Biochemist: The target is a polyhydroxyalkanoic acid system protein from Thermotogae: MKELSVIIEHTLGIEEAIKRLNKKIEELKSEYEGKFALDSTWEDDSLRFRLKAAGMKTEGSVKFADSTVTLSGKLPLTLAAFRGRIESTLRAELLKVLCDCD

The starting antibody Fv, numbered sequentially along each chain, is: VH: QVQLQESGPGLVKPSQTLSLTCSFSGFSLSEGFVLIGWIRQPSGKGLEWLAHINLDDYKAYNPSLKSRLTISKDTSKNQVSLKITSVTAADTAVYFCARFLVVQVEQNSWGQGTLVTVSS VL: DIQMTQSTSSLSASVGDRVTITCRASQSVDNYLNWYQQKPGKAVKLLIYWASSLQSGVPSRFSGSGSGTDYTLTISSLQQEDFATYFCQQYYDPPYTFGQGTKLEIK

Predicted complex (target, then binder):
């Protein structure tokens, strides 16, 4: 397992950042039901998650602060060849969620 | 329809370089998490993984053979190639190329294989 | 490297038999394990992925089980078309090594 970490700066404050990410997680659970299983639980200001897909599983956490969100996880070695694309996709999606766009 | 087809020289003399090409169709290396890999099988023996490559030129090699292996791709031709230097009779085998999709393992597929014989 | 061992290289059985084929890894592969079927002159066919998930189009008499280091392929009622060589493969950590194969022959 290789470590993966993505840090996003935002101007939302911690409560709004949590609200938006929870909404996104619920949308993903509904949209991909039957294809991916995503479980999540809260521990203080961190959301722990487990993701299972056909042929792989992973786990990690999302730590929330007033001006940052940090996604941390363990990348299965079978995905090591795709680390750059995974990090870029996660960064792009988190930026969309955490955008302070009216 | 997904297809992979190996091509190679059939016969190679000892000490020469063995060159193999995998031509594929029905998918692109940009579709999902695709690896193209090479596996070989000597007559009456097991399967030996050799190498794999992805669109971003991530390459991995079997450590026992790494000094003799080179994998490369030509995405414009939908081809992946493998070279094995300094061949001996131990390199005589059927060589397969295969598509491995790491997150969609149920879509993995193999070519039919090509026999390469190393003989004087 | 993770070594995969299939302790039985050849197994004789009759149509209708229940057959089990075992595969042991030198370290945990955490269910990152495939089972393949190989017949002479045919392409290698994926049967089971993720230790126990049945590939589409594969008969339900095939099943996979196990965890950690010990894995099993089971054919609940052997059919004529099931006589072949069966390989396990780990895809936990490269190199993605195979077991040496178990040839299933007609008794």
């Amino acid at each position: 397992m290789k470590e993966l970490s993505v840090i996003i700066e935002h101007t939302l404050g911690i409560e709004e950042a949590i609200k938006r990410l929870n909404k996104k997680i619920e949308e993903l659970k509904s949209e991909y039901e039957g294809k991916f299983a995503l479980d999540s639980t809260w521990e203080d200001d961190s959301l722990r998650f487990r993701l299972k897909a056909a042929g792989m599983k992973t786990e990690g956490s999302v730590k929330f602060a007033d001006s940052t969100v940090t996604l941390s996880g363990k990348l299965p070695l079978t995905l090591a060849a795709f680390r750059g694309r995974i990090e870029s996709t996660l960064r792009a999606e988190l930026l969309k969620v955490l955008c302070d766009c009216d | 329809q997904v297809q992979l087809q190996e091509s190679g020289p059939g016969l190679v003399k000892p000490s020469q370089t063995l060159s193999l090409t995998c031509s594929f169709s029905g998918f692109s290396l940009s579709e999902g998490f695709v690896l193209i890999g090479w596996i070989r099988q000597p007559s009456g023996k097991g399967l030996e993984w050799l190498a794999h490559i992805n669109l971003d030129d991530y390459k991995a090699y079997n450590p026992s053979l790494k000094s003799r292996l080179t994998i490369s791709k030509d995405t414009s031709k939908n081809q992946v190639s493998l070279k094995i230097t300094s061949v001996t009779a131990a390199d005589t085998a059927v060589y397969f190329c295969a598509r491995f999709l790491v997150v969609q393992v149920e879509q993995n597929s193999w070519g039919q294989g090509t026999l390469v014989t190393v003989s004087s | 490297d993770i070594q995969m061992t299939q302790s039985t290289s050849s197994l004789s059985a009759s149509v209708g038999d229940r057959v089990t084929i075992t595969c042991r890894a030198s370290q945990s592969v955490d269910n990152y394990l495939n089972w393949y079927q190989q017949k002479p002159g045919k392409a290698v066919k994926l049967l089971i992925y993720w230790a126990s998930s049945l590939q589409s189009g594969v008969p339900s008499r095939f099943s996979g089980s196990g965890s950690g280091t010990d894995y099993t392929l089971t054919i609940s009622s052997l059919q004529q078309e099931d006589f072949a060589t069966y390989f396990c493969q780990q895809y936990y950590d490269p190199p993605y090594t195979f077991g040496q194969g178990t040839k299933l022959e007609i008794k």

Structural biologist: All structures and shifts in binding here are predictions, not measurements.

Biochemist: The first trial changes heavy-chain Val34 to Trp, in CDR-H1. What happens?

Structural biologist: It ranks worse. Valine only grazes target Phe82, and with tryptophan the complex has no reliable pose. The large ring may be hard to fit into this loop.

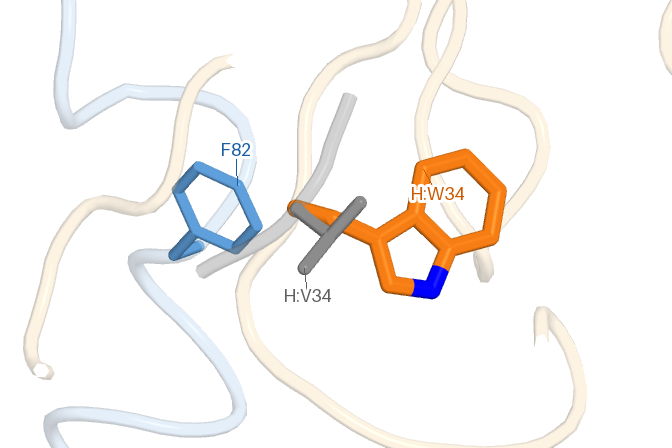
Heavy-chain Val34 to Trp near target Phe82, with the old side chain gray, the new one orange and the target blue. In every panel, a dashed line is a polar contact in that particular model; the text follows the consensus of the predictions, so the two can differ.

Biochemist: What about heavy-chain Leu55 to Ala, in CDR-H2?

Structural biologist: The ranking is about the same. Neither side chain keeps a consistent contact with the target, so trimming the leucine probably costs little.

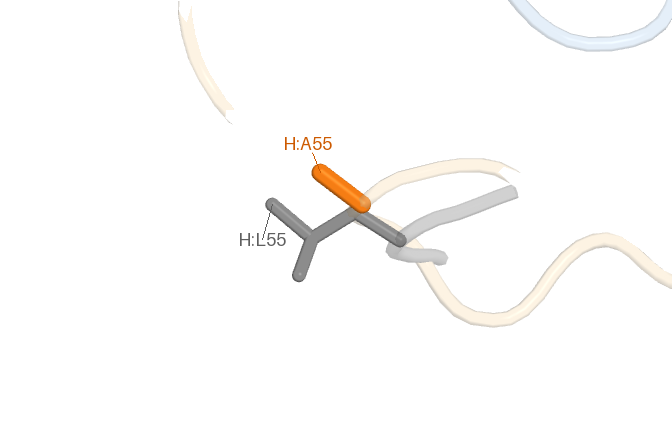
Heavy-chain Leu55 to Ala, with no target residue close enough to draw.

Biochemist: And heavy-chain Val34 to Ile?

Structural biologist: It comes out roughly level. Isoleucine is branched like valine and just a carbon larger, and it too only brushes target Phe82.

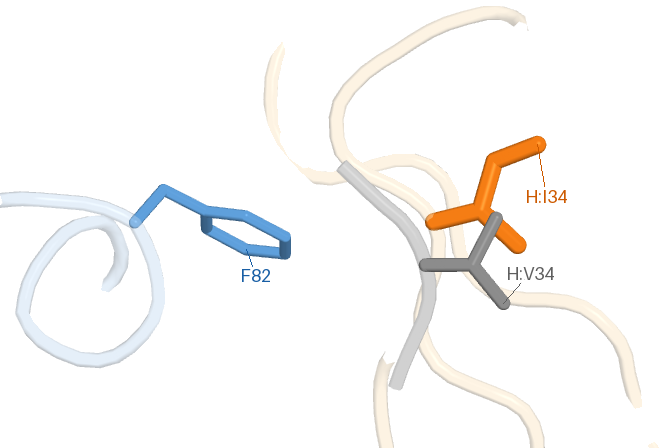
Heavy-chain Val34 to Ile beside target Phe82.

Biochemist: How does heavy-chain Val103 to Ile, in CDR-H3, fare together with light-chain Tyr91 to Arg, in CDR-L3?

Structural biologist: The pair ranks far worse. Originally the valine rests against target Met56, while the tyrosine covers target Gly55 and hydrogen-bonds to its backbone. The variant cannot be placed with confidence. A positive charge may suit that spot poorly, but the two changes' effects aren't separated.

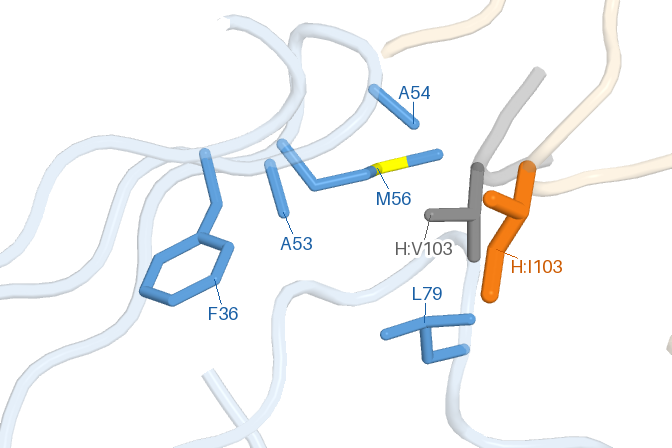
Heavy-chain Val103 to Ile among target Phe36, Ala53, Ala54, Met56 and Leu79.

Biochemist: What comes of heavy-chain Phe33 to Tyr with heavy-chain Val34 to Leu, both in CDR-H1?

Structural biologist: The modelled interaction gets weaker. Phenylalanine nestles against target Leu79, Phe82 and Ile86. Tyrosine keeps the latter two but trades target Leu79 for Arg85, while the new leucine skims target Phe82 as valine does. A hydroxyl may be unwelcome on this greasy patch, though the leucine could also be responsible.

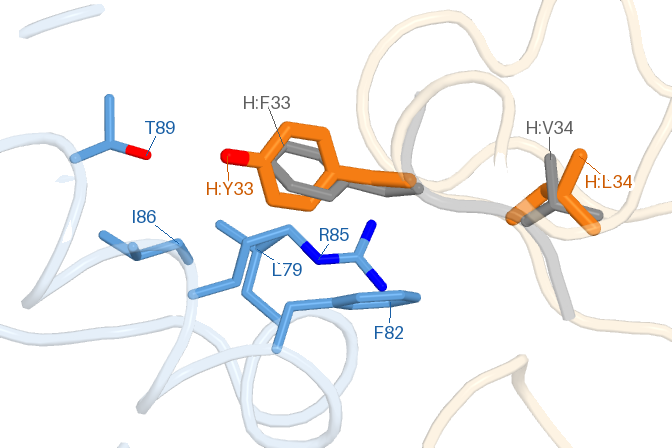
Heavy-chain Phe33 to Tyr and Val34 to Leu, with target Leu79, Phe82, Arg85, Ile86 and Thr89.

Biochemist: And heavy-chain Phe33 to Ile with light-chain Tyr92 to Met, in CDR-L3?

Structural biologist: That ranks far worse, leaving no dependable pose. The tyrosine has only glancing contact with target Leu77 and Thr78, so I suspect the loss of the well-packed phenylalanine ring, although this trial doesn't isolate it.

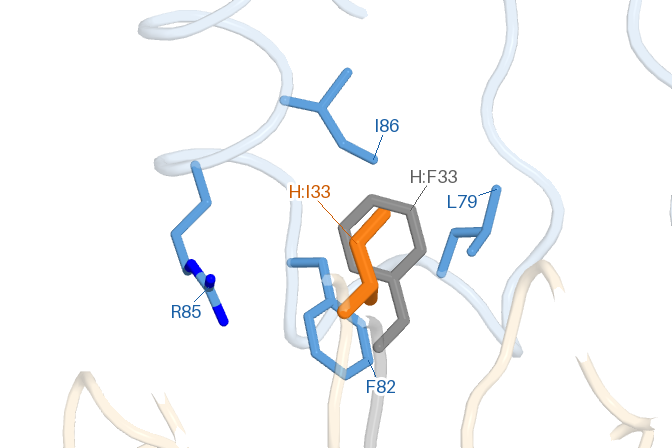
Heavy-chain Phe33 to Ile, with target Leu79, Phe82, Arg85 and Ile86.

Biochemist: What does heavy-chain Leu35 to Val do in CDR-H1?

Structural biologist: The ranking hardly moves. Either hydrophobic side chain can lie against target Phe82. Elsewhere, heavy-chain Val103 reaches target Leu79, and light-chain Tyr91 and Tyr92 gain backbone hydrogen bonds to target Thr78, without a net predicted benefit.

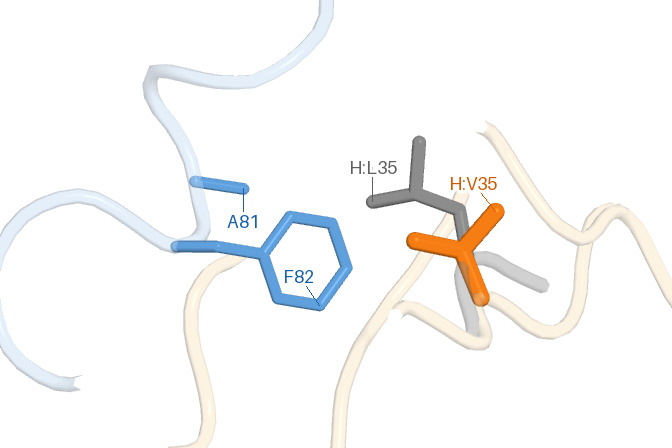
Heavy-chain Leu35 to Val near target Ala81 and Phe82.

Biochemist: And heavy-chain Ser30 to Asp, in the same loop?

Structural biologist: It ranks much the same. Aspartate could in principle pair with target Arg85, but like serine it makes only marginal contact. Light-chain Trp50 loses touch with target Lys52, apparently at little cost.

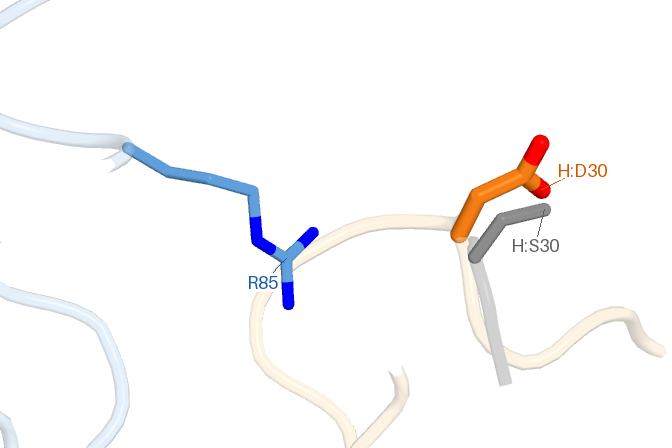
Heavy-chain Ser30 to Asp beside target Arg85.

Biochemist: How about light-chain Tyr32 to Val, in CDR-L1?

Structural biologist: The modelled interface deteriorates sharply. Tyrosine lies across target Met56 and Thr78 and hydrogen-bonds to the backbone of target Lys57. Valine lacks both the reach and the hydroxyl, which may be why no trustworthy pose emerges.

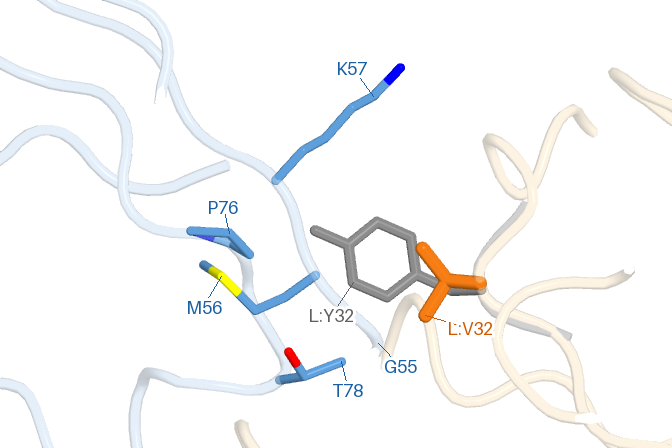
Light-chain Tyr32 to Val, laid onto the earlier design's pose, with target Gly55, Met56, Lys57, Pro76 and Thr78.

Biochemist: And light-chain Asp30 to Gln, also in CDR-L1?

Structural biologist: The modelled interaction gets much weaker. Aspartate forms a salt bridge with target Lys57, whereas the glutamine variant's placement is uncertain. A neutral amide cannot replace that charge pairing, which seems to matter in this design.

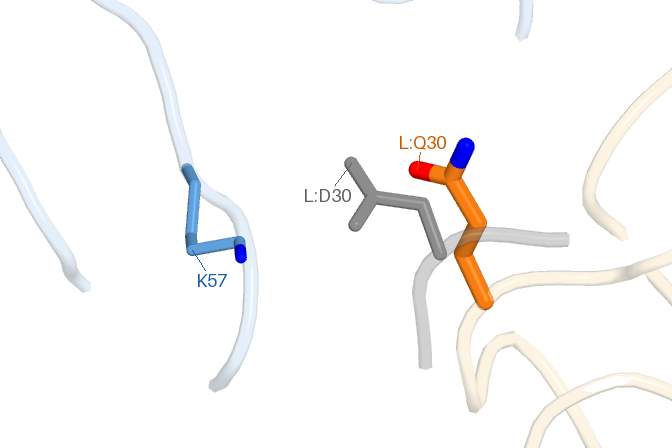
Light-chain Asp30 to Gln beside target Lys57.

Biochemist: What happens with heavy-chain Val103 to Gln?

Structural biologist: It ranks worse, so the start is still the running best. Valine presses on target Met56, but glutamine merely grazes target Ala54. Light-chain Tyr91 shifts its packing from target Gly55 to Met56, and heavy-chain Val102 and Phe33 pick up target Met56 and Arg85, respectively. A polar side chain probably suits this hydrophobic spot less well.

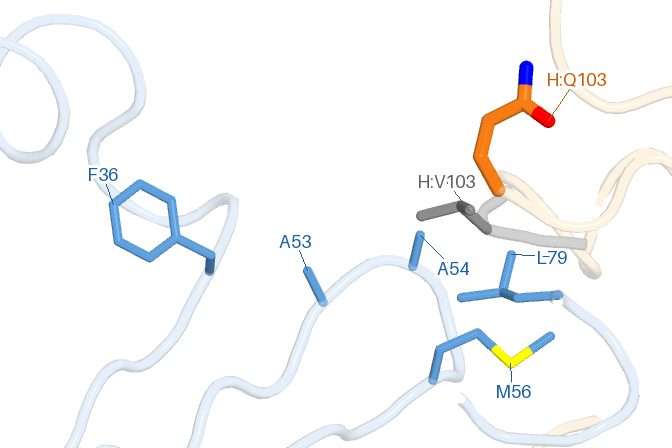
Heavy-chain Val103 to Gln among target Phe36, Ala53, Ala54, Met56 and Leu79.

Biochemist: What about heavy-chain Val34 to Ile combined with heavy-chain Val102 to Pro, in CDR-H3?

Structural biologist: The modelled interface improves, and both changes enter the running best. Proline keeps valine's contacts with target Thr78 and Leu79 and adds target Phe82, which the isoleucine still only brushes. Heavy-chain Phe33, Tyr58 and Val103 gain target Arg85, Ala80 and Leu79, respectively. Since the isoleucine alone makes little difference, proline is the likelier cause, perhaps by stiffening the loop against the target's helix, though the two may cooperate.

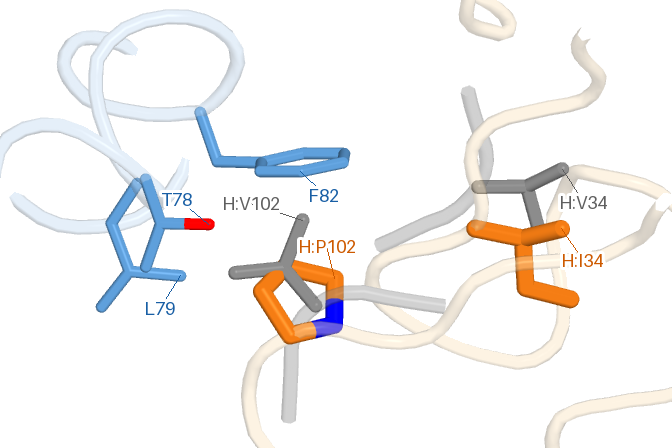
Heavy-chain Val102 to Pro and Val34 to Ile, with target Thr78, Leu79 and Phe82.

Biochemist: On that background, how does light-chain Tyr91 to Leu fare?

Structural biologist: It ranks worse. Leucine gives up the packing and hydrogen bond at target Gly55 and scarcely reaches target Thr78. Light-chain Trp50 replaces light-chain Tyr49 against target Ala54, while heavy-chain Val103 and Val105 lose target Leu79 and Gly55, respectively. The position may need a broad ring.

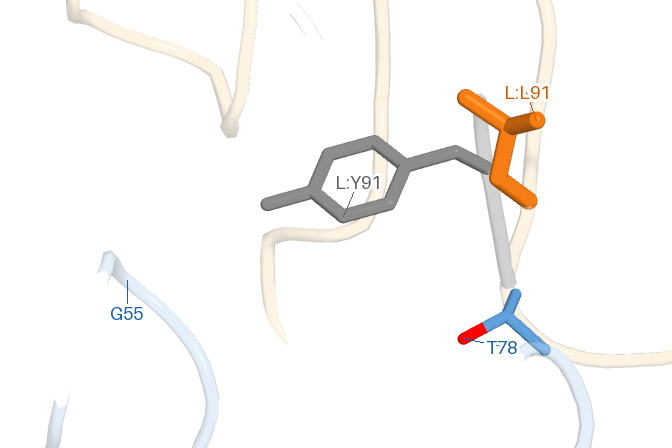
Light-chain Tyr91 to Leu near target Gly55 and Thr78.

Biochemist: And light-chain Pro94 to Thr, in CDR-L3?

Structural biologist: The modelled interaction gets stronger, making this the running best. Neither residue holds a steady contact with the target, so direct contacts don't explain it. Light-chain Tyr92 now settles against target Leu77, possibly because removing proline lets the loop adjust.

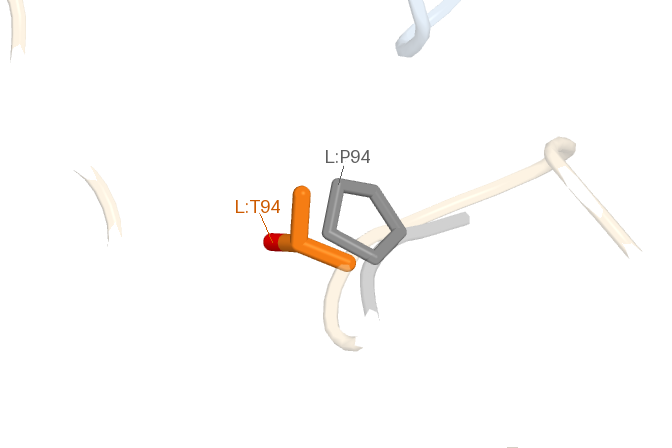
Light-chain Pro94 to Thr, with no target residue near enough to show.

Biochemist: What about heavy-chain Ile34 to Trp with heavy-chain Tyr58 to Trp, in CDR-H2?

Structural biologist: Together they rank worse, and neither is kept. Heavy-chain position 34 still just skims target Phe82, while position 58 retains target Ala81 but loses Ala80. Heavy-chain Gln104 and Val105 lose their backbone hydrogen bonds with target Ala54. New contacts, from heavy-chain Leu55 and Asp56 to target Arg85 and from light-chain Tyr92 to target Thr78, evidently don't compensate. Heavy-chain Trp34 also hurts the starting design on its own, so it may bear some of the blame.

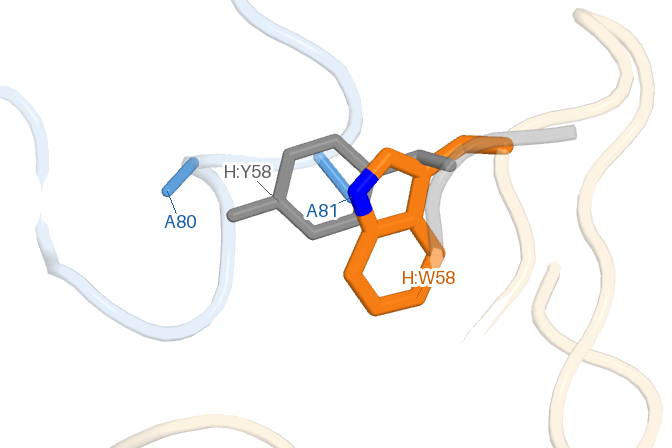
Heavy-chain Tyr58 to Trp beside target Ala80 and Ala81.

Biochemist: How does heavy-chain Phe33 to Arg turn out?

Structural biologist: The modelled interface deteriorates greatly. Arginine still meets target Phe82 and Ile86 but loses phenylalanine's contact with target Arg85. The backbone hydrogen bonds from heavy-chain Gly32 to target Arg85 and from heavy-chain Val105 to target Ala54 also disappear. A positive charge is probably a poor match for a hydrophobic patch bordered by another arginine.

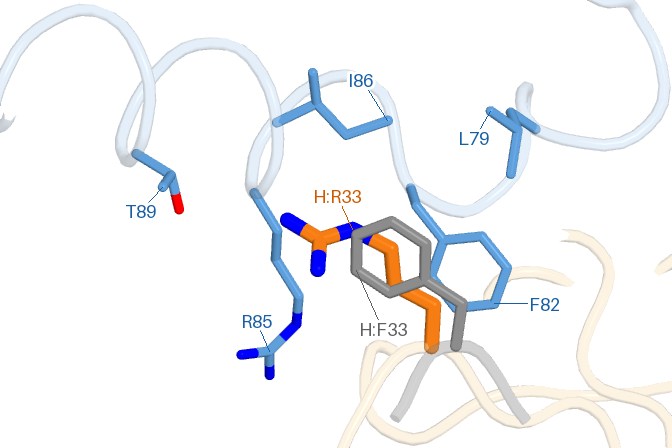
Heavy-chain Phe33 to Arg, with target Leu79, Phe82, Arg85, Ile86 and Thr89.

Biochemist: And light-chain Tyr91 to Trp?

Structural biologist: It ranks better and becomes the running best. Tryptophan exchanges tyrosine's contacts at target Gly55 for packing against target Met56 and Thr78. Heavy-chain Val103 loses target Met56 and Leu79, and heavy-chain Gln104 loses its backbone hydrogen bond with target Ala54. The wider aromatic face seems to outweigh those losses, consistent with the smaller leucine faring worse.

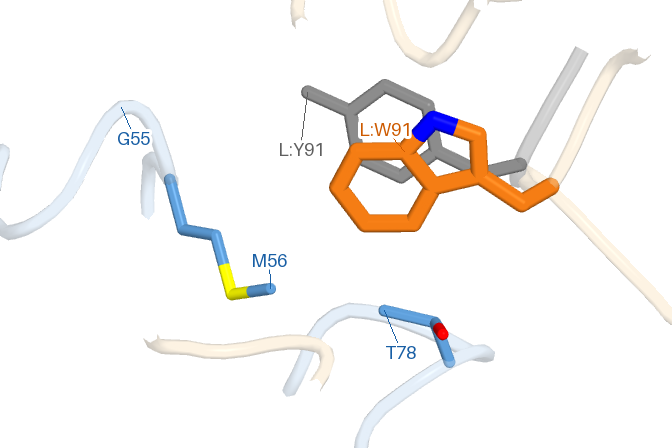
Light-chain Tyr91 to Trp, with target Gly55, Met56 and Thr78.

Biochemist: Which design is best overall?

Structural biologist: The one carrying heavy-chain Val34 to Ile and Val102 to Pro, plus light-chain Tyr91 to Trp and Pro94 to Thr. It ranks far better than the start, and its interface is confidently predicted. Its sequence is: VH: QVQLQESGPGLVKPSQTLSLTCSFSGFSLSEGFILIGWIRQPSGKGLEWLAHINLDDYKAYNPSLKSRLTISKDTSKNQVSLKITSVTAADTAVYFCARFLPVQVEQNSWGQGTLVTVSS VL: DIQMTQSTSSLSASVGDRVTITCRASQSVDNYLNWYQQKPGKAVKLLIYWASSLQSGVPSRFSGSGSGTDYTLTISSLQQEDFATYFCQQWYDTPYTFGQGTKLEIK

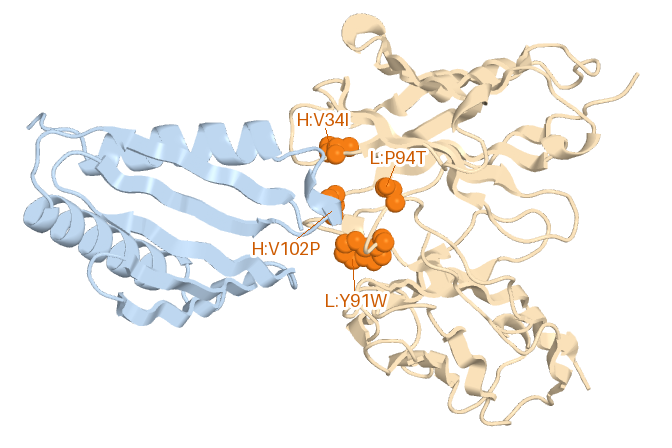
The whole final complex, with the target pale blue, the binder pale orange and side chains that differ from the start as orange spheres.

Biochemist: So what does this target want from a binder?

Structural biologist: The predictions favor hydrophobic cover for target Phe82 and its helical neighbors. Heavy-chain Phe33, Leu35 and Pro102 supply it, with phenylalanine preferred at 33 and valine tolerated at 35. Polar partners line the edge: heavy-chain Asp56 and the Gly32 backbone engage target Arg85, and heavy-chain Asn54 hydrogen-bonds to the backbone of target Ala81. Heavy-chain Tyr58 lies over target Ala80 and Ala81.

Against target Met56 and Thr78, they favor large aromatics, namely light-chain Tyr32 and Trp91. Light-chain Trp50 covers target Gly55 and Met56, light-chain Tyr96 hydrogen-bonds to target Thr78, and light-chain Asp93 rests on target Leu77. Threonine is preferred to proline at light-chain 94, probably for indirect reasons.

They argue against arginine at heavy-chain 33, tryptophan at heavy-chain 34, glutamine at heavy-chain 103, and smaller aliphatic residues at light-chain 32 or 91. They also favor keeping the acid at light-chain 30, although its salt bridge with target Lys57 is not among the final design's predicted contacts.